# Mutating a minibinder against L-fucose mutarotase

The binder covers a surface of L-fucose mutarotase made mostly of loops, including the C-terminal tail, with a few strand residues alongside. This surface mixes aromatic and aliphatic side chains with charged ones. The 89-residue minibinder meets it with an N-terminal loop and helices 1 and 3. All structures and binding outcomes here are computed predictions, and none comes from an experiment.

Target sequence: MLKGLDPLLSPELLFTLRAMGHGDEIAIVDGNYPGVEHARRLIRLDGHHLIPVLNAVLSVLPIDDFVPEAIFRSTVKAERDKLDPVHEEMIDCCARHEPHRQVVPLVGPDFYGRVRAAHALIQTSEPRLYANIILRKGVIYPREGGQTEVDPFVY

Starting binder: GKKYMSLEEAAEFLLGPALSSLEKDGFTPEELAEFRVLARKAAAEFIAEHADAEESEMDAIRYKLYQKLRELSVKVSEAYYEKVEAAKQ

Computed backbone of the complex, before any changes:
Amino acid sequence: MLKGLDPLLSPELLFTLRAMGHGDEIAIVDGNYPGVEHARRLIRLDGHHLIPVLNAVLSVLPIDDFVPEAIFRSTVKAERDKLDPVHEEMIDCCARHEPHRQVVPLVGPDFYGRVRAAHALIQTSEPRLYANIILRKGVIYPREGGQTEVDPFVY
Amino acid sequence: GKKYMSLEEAAEFLLGPALSSLEKDGFTPEELAEFRVLARKAAAEFIAEHADAEESEMDAIRYKLYQKLRELSVKVSEAYYEKVEAAKQ
Repeated sequence: MLKGLDPLLSPELLFTLRAMGHGDEIAIVDGNYPGVEHARRLIRLDGHHLIPVLNAVLSVLPIDDFVPEAIFRSTVKAERDKLDPVHEEMIDCCARHEPHRQVVPLVGPDFYGRVRAAHALIQTSEPRLYANIILRKGVIYPREGGQTEVDPFVY
Repeated sequence: GKKYMSLEEAAEFLLGPALSSLEKDGFTPEELAEFRVLARKAAAEFIAEHADAEESEMDAIRYKLYQKLRELSVKVSEAYYEKVEAAKQ
């Protein structure tokens, strides 16, 4: 356990998030997602639901804000715009951390293809269907004077 | 103590991450060079518009410069995605 870090951020997860470069992506998937087949790097968070894991990751992972779309979710079958309760919870969670980023729906093959290209995949035990999300890592700017908050113009 | 970038320094500082994001999406060196020209022009116009700004206004102005360059990057990205999608025809 470390001060200032969510307990869900295991050693393997912290290593993976820290090792990701700008523009690398990480998926967080529900309990039914075929994570072993799709993952380039598999992180298991068995026994945990998706939203707490998403909140933990977003507490440390900067999101790319120089591209129009940096957060992607799976859809209810081919229904691009339909929101199940878990999708509303994802959107609310993301808005708390990244209020100017949209959670963009990706239908079927586009979502799966993007997961397969992602740097890593976090397998959760989320029992709700279609509960999958992809995050694109952004940048933390260097600072002078040992600042602890990110402000792109203070150094 | 804190040291704040000038508007010119902030514009150049933001250009690197913007170019890096576009490169990750597959922009060619030519497309990146075009974005650099557009971004520098937009930044120069913005800086000129705020030449008389008081020190108390500078935090807000630096944030607006960031928003302007971010919006330009997003717009250029959208045009790129449309082009890539069209080429799959």

Each step mutates the working design, meaning the best binder so far, and is compared with it.

## Step 1: K3M+R70N

K3, in the binder's N-terminal loop, lies against target Y155 and forms a backbone hydrogen bond with it. Binder R70, on helix 3, rests on target D65.

Predicted affinity decreases, and both mutations are dropped. The variant cannot be placed reliably, so its contacts are unknown. Each mutation removes a positive charge from a binder facing several acidic residues, which may matter, but their effects cannot be separated.

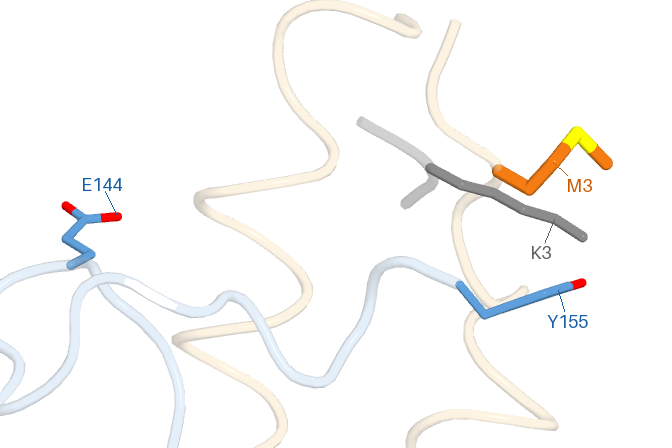
K3M near target E144 and Y155, with the old side chain gray, the new one orange and target residues blue. Only one of the repeated predictions is pictured each time, with dashes for its possible hydrogen bonds; the description keeps to bonds found in a majority of the models.

## Step 2: S73R+Y81K

Both positions lie on the binder's helix 3. S73 touches target F66 and hydrogen-bonds to its backbone, while Y81 leans on target P68.

The pair is expected to hurt badly and is discarded. No trustworthy binding geometry emerges. Arginine may be too long for a place where serine reaches the target backbone, and lysine may be a poorer partner for proline than an aromatic ring.

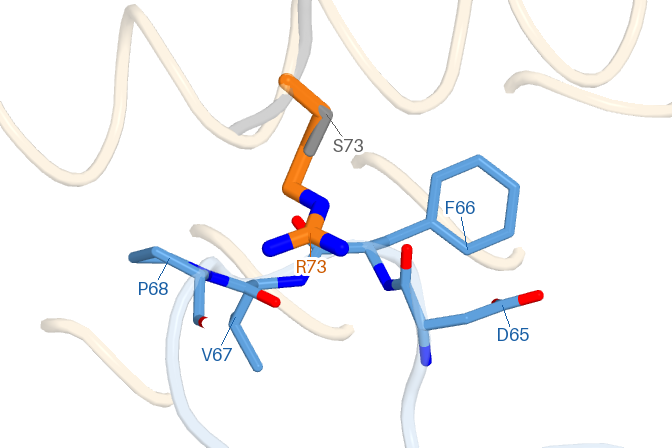
S73R, overlaid on the earlier pose, with target D65, F66, V67 and P68.

## Step 3: A18D+V74A

Binder A18 on helix 1 touches target F66. From helix 3, binder V74 covers target F66, V67 and P68.

Predicted affinity decreases sharply, so the starting binder stays. The variant's position on the target is uncertain. Aspartate would put a charge against an aromatic ring and alanine would cover less of the nonpolar loop, so either could be responsible.

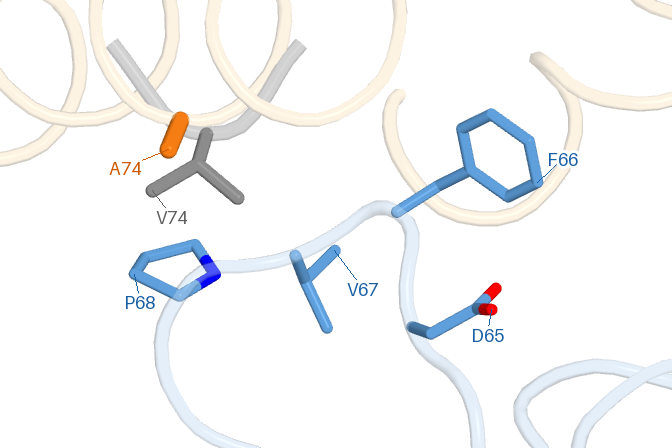
V74A, overlaid on the earlier pose, beside target D65, F66, V67 and P68.

## Step 4: S21T+S73Y

Binder S21, on helix 1, hydrogen-bonds to target H22 and D64 and has a backbone-mediated bond with target R136. Binder S73 bonds to the backbone of target F66.

A large decrease in predicted affinity rules this pair out. The model finds no dependable arrangement for the complex. Both replacements keep a hydroxyl but add bulk, which suggests that at least one of these sites has little spare room.

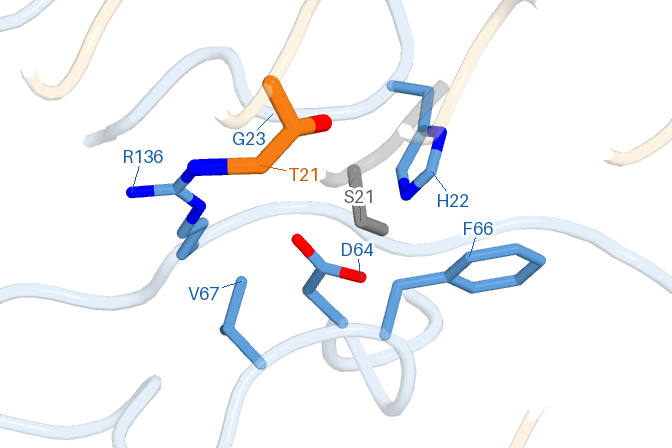
S21T among target H22, G23, D64, F66, V67 and R136.

## Step 5: M5A

M5, in the binder's N-terminal loop, touches target F153 and Y155 and shares a backbone hydrogen bond with target F153.

Predicted affinity is essentially unchanged, and the working design keeps methionine. A5 holds no consistent contact with the target. The contacts do not explain why this loss costs so little, though it hints that the methionine is dispensable.

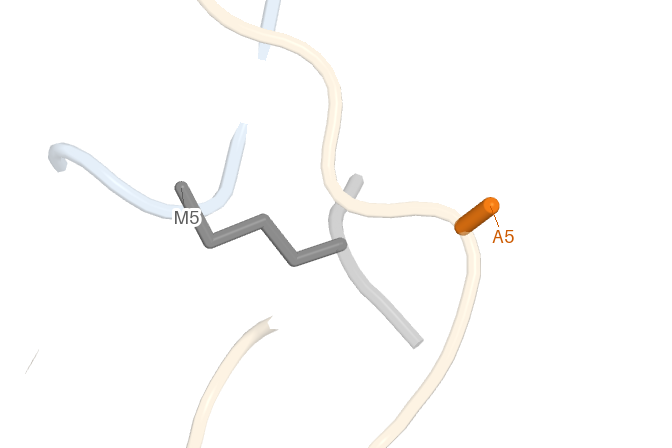
M5A with the old binder overlaid on the new pose, and no target residue near enough to draw.

## Step 6: L14I+S20E

On the binder's helix 1, L14 sits against target Y141 and F153, while S20 only grazes target H22.

Predicted affinity increases, and both mutations enter the working design. I14 touches target F66 and F153, and E20 hydrogen-bonds to target H22. Elsewhere, binder Y66 no longer rests against target D65. Isoleucine's branch near the backbone may help it bridge the aromatic rings, and glutamate reaches farther than serine; either could supply the gain.

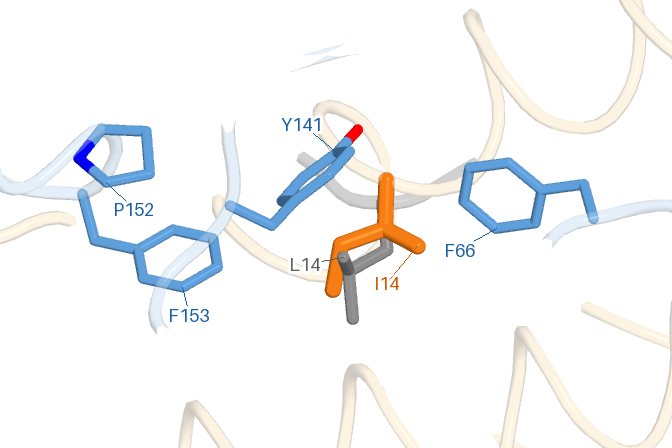
L14I with target F66, Y141, P152 and F153.

## Step 7: E20D+R70K

Binder E20 hydrogen-bonds to target H22, and binder R70 now lies across target D65 and F66. Both mutations preserve charge.

Together they are expected to hurt, and neither is kept. D20 scarcely reaches target H22, while K70 retains arginine's contacts and adds a salt bridge to target D65. The shorter acid's lost hydrogen bond is a plausible cause, although lysine may also lack something that arginine's broad tip provides.

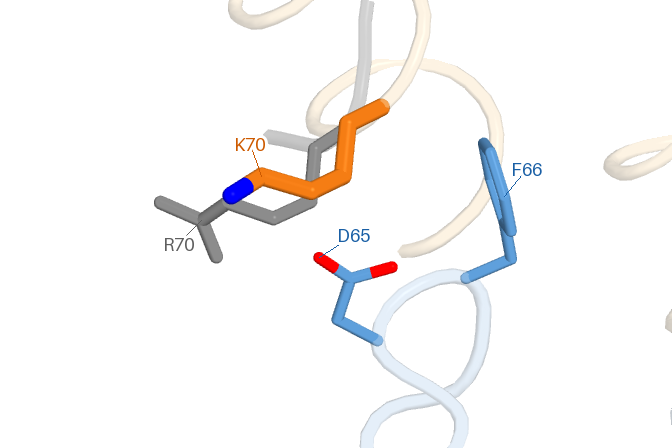
R70K next to target D65 and F66.

## Step 8: K3L+D25W

Binder K3 lies along target Y155, bonded backbone to backbone. Binder D25, on helix 1, forms a salt bridge with target R136.

Predicted affinity decreases steeply, leaving the working design as it was. The variant has no reliably modelled placement. Tryptophan cannot form the salt bridge, which is one likely cost, but the loss of K3, as in step 1, may also contribute.

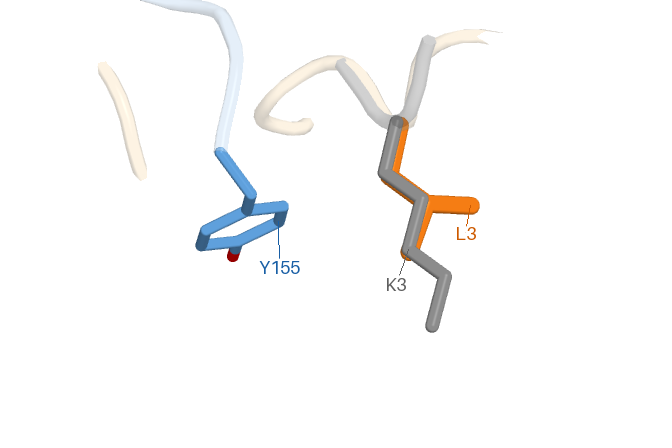
K3L beside target Y155.

## Step 9: I14M+Y66L

Binder I14 touches target F66 and F153. Binder Y66, on helix 3, hydrogen-bonds to target D65 and lies against target F66 and Y141.

The result is a decrease in predicted affinity, and the pair is set aside. M14 and L66 each touch only target F153. Binder F13 loses its contact with that ring, while binder R70 gains a salt bridge to target D65. Retreat from target F66 and loss of the tyrosine's hydrogen bond probably outweigh the new ion pair.

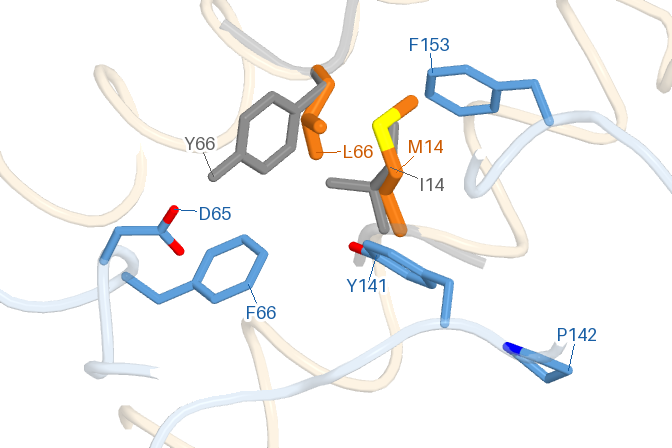
I14M and Y66L with target D65, F66, Y141, P142 and F153.

## Step 10: Y4K+Y81M

These tyrosines sit at opposite ends of the binder's sequence. Y4, in the loop, touches target V154, and Y81, on helix 3, touches target P68.

The combination is expected to help and is carried forward. K4 keeps the contact with target V154 and adds a salt bridge to target D151. M81 spans target P68 and E69. Both flexible side chains seem to reach a further partner without giving up the old one, and the credit cannot be divided.

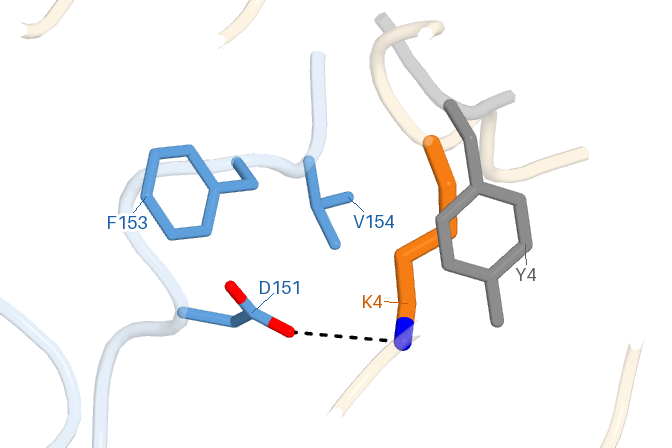
Y4K with target D151, F153 and V154.

## Step 11: R70Y

Binder R70 rests on target D65 and F66, with the like charge of target R101 nearby.

Predicted affinity decreases greatly, so arginine stays. Y70 touches the same residues and removes the possible repulsion, so the contacts do not account for the loss. A rigid, neutral ring may suit this acidic loop less well than a flexible, positive side chain.

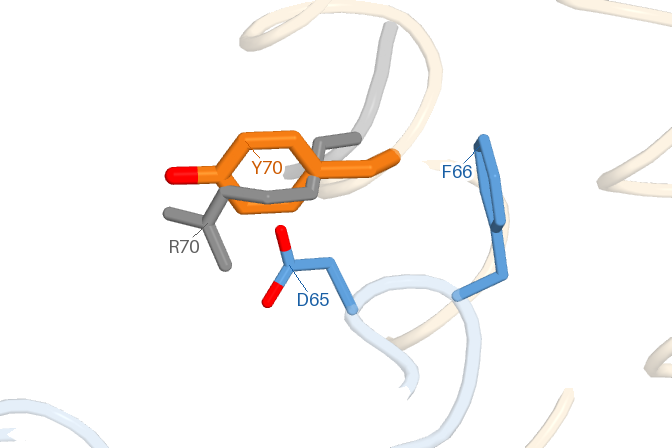
R70Y against target D65 and F66.

## Step 12: A18M

Binder A18 presents only a methyl group to target F66.

Methionine here is expected to hurt severely and is not adopted. M18 still touches target F66, but binder I14 loses that ring and binder E20 loses its hydrogen bond to target H22. The larger side chain probably props helix 1 away from the surface, at its neighbours' expense.

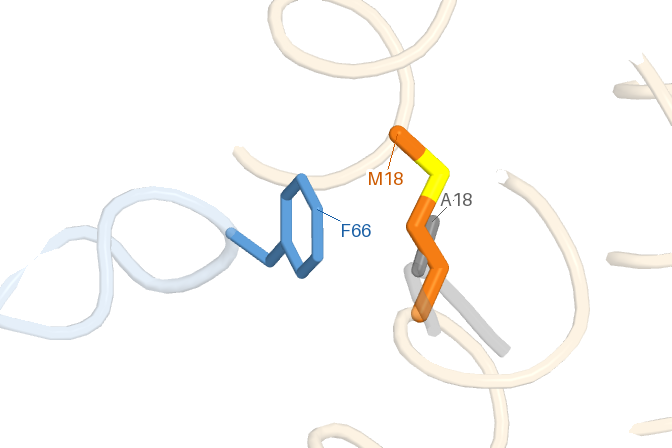
A18M facing target F66.

## Step 13: F13Q

F13, on the binder's helix 1, touches target Y141, P152 and F153, and has a backbone-mediated hydrogen bond with target Y141.

Predicted affinity increases, and Q13 joins the working design. Glutamine keeps the hydrogen bond and the contact with target F153, but no longer lies against target Y141 or P152. Lost contacts do not explain a gain. Perhaps a slimmer polar side chain lets the neighbouring rings settle more comfortably.

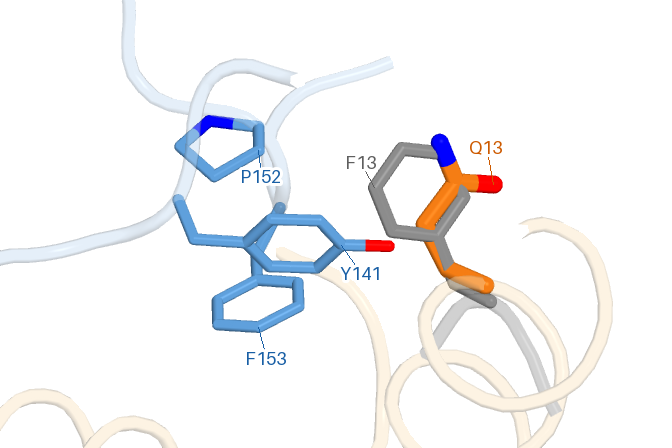
F13Q with target Y141, P152 and F153.

## Step 14: R70S

Binder R70 stretches from helix 3 over target D65 and F66.

With serine, predicted affinity decreases, and arginine is retained. S70 touches target F66 but misses target D65. Lost reach and charge probably both matter, since tyrosine reaches the aspartate in step 11 and still fares poorly.

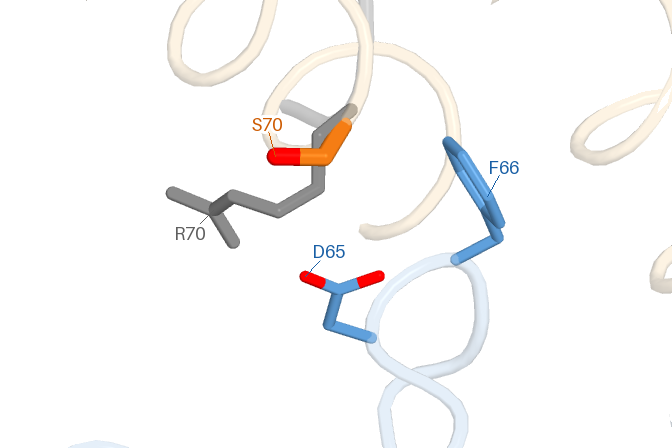
R70S near target D65 and F66.

## Step 15: R70F+S73A

Binder R70 contacts target D65 and F66. About a helical turn away, binder S73 hydrogen-bonds to the backbone of target F66.

This pair is expected to hurt greatly and is rejected. Its binding geometry is too uncertain to interpret. Phenylalanine may share the drawback of tyrosine at binder position 70, and alanine has no hydroxyl for the hydrogen bond.

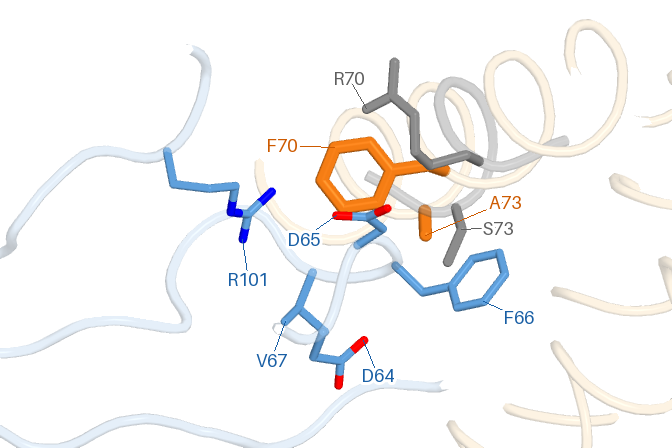
R70F and S73A, overlaid on the earlier pose, with target D64, D65, F66, V67 and R101.

## Step 16: S21N

Binder S21 sits in a polar cluster, hydrogen-bonded to target H22, D64 and R136.

Predicted affinity decreases by a wide margin, and serine remains. N21 bonds to the same partners and presses against target H22, while binder K24 gains a bond to that histidine's backbone. However, binder E20 loses its bond to target H22, and binder P17 loses contact with target F66. The larger amide appears to satisfy its own partners while displacing the helix around it.

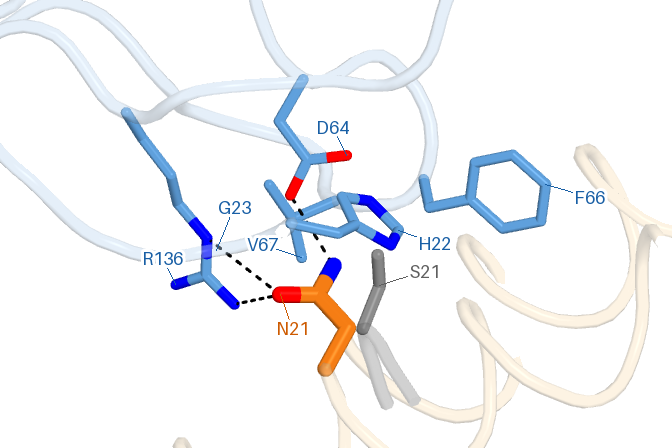
S21N among target H22, G23, D64, F66, V67 and R136.

## Step 17: E9D+M81I

Binder E9, on helix 1, touches and hydrogen-bonds to target Y155. Binder M81 covers target P68 and E69.

Predicted affinity barely moves, so the working design is unchanged. D9 and I81 preserve their predecessors' contacts. Binder M5 also reaches target V154, binder S6 gains a backbone-mediated bond with target Y155, and binder S77 touches target V67, all without net benefit. Both sites seem to tolerate similar chemistry in a different shape.

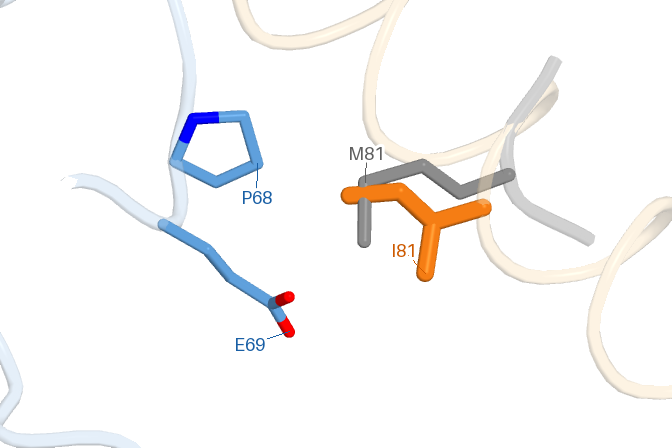
M81I beside target P68 and E69.

## Step 18: I14L+M81K

Binder I14 now touches target F66, Y141 and F153, while binder M81 lies over target P68 and E69.

Predicted affinity decreases markedly, and neither mutation is kept. L14 retains target Y141 and F153 but misses target F66. K81 trades methionine's packing for a salt bridge with target E69. Binder Q13 also loses target F153, and binder S77 loses target P68. An exposed ion pair probably cannot repay so much lost packing, though neither mutation can be blamed alone.

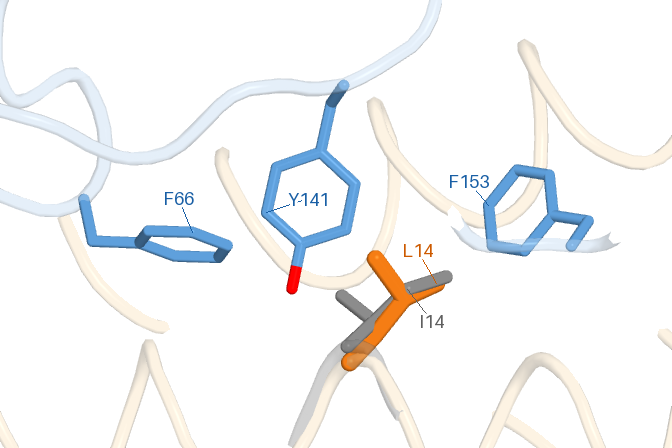
I14L with target F66, Y141 and F153.

## The final design

The best design overall comes from step 13 and carries Y4K+F13Q+L14I+S20E+Y81M. Its predicted affinity is far higher than that of the starting binder, and its interface is modelled with confidence.

Final binder: GKKKMSLEEAAEQILGPALESLEKDGFTPEELAEFRVLARKAAAEFIAEHADAEESEMDAIRYKLYQKLRELSVKVSEAYMEKVEAAKQ

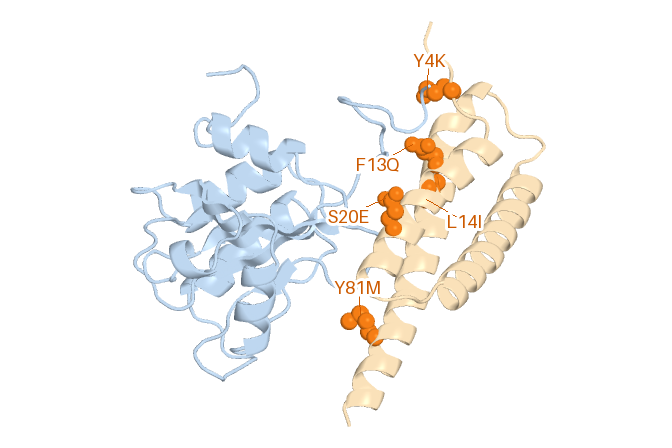
The whole final complex, with the target pale blue, the binder pale orange and side chains that differ from the start as orange spheres.

## What this target wants

The predictions favor close packing around target F66 and the neighbouring loop, supplied by binder I14, P17, A18, Y66, R70, S73 and V74. Isoleucine at binder position 14 bridges target F66, Y141 and F153, whereas leucine and methionine miss the first of these. Arginine is preferred at binder position 70, beside target D65, and aromatic replacements there fare especially poorly.

Small residues are favored where the helices approach the target closely: alanine at binder position 18, serine at 21 and probably serine at 73, which is only mutated in pairs. Added bulk at these sites is best avoided, even when the new side chain keeps its own contacts.

Around this core, the predictions favor binder K4 near target D151, binder E20 reaching target H22, and retention of the salt bridge from binder D25 to target R136, though each is tested only alongside another mutation. Binder position 81 appears to suit methionine or isoleucine over target P68, and both variants with lysine there fare badly. Glutamine is preferred to phenylalanine at binder position 13, while binder position 5 tolerates alanine. Extra hydrogen bonds or salt bridges are not expected to help when they come at the cost of packing on the target's nonpolar loops.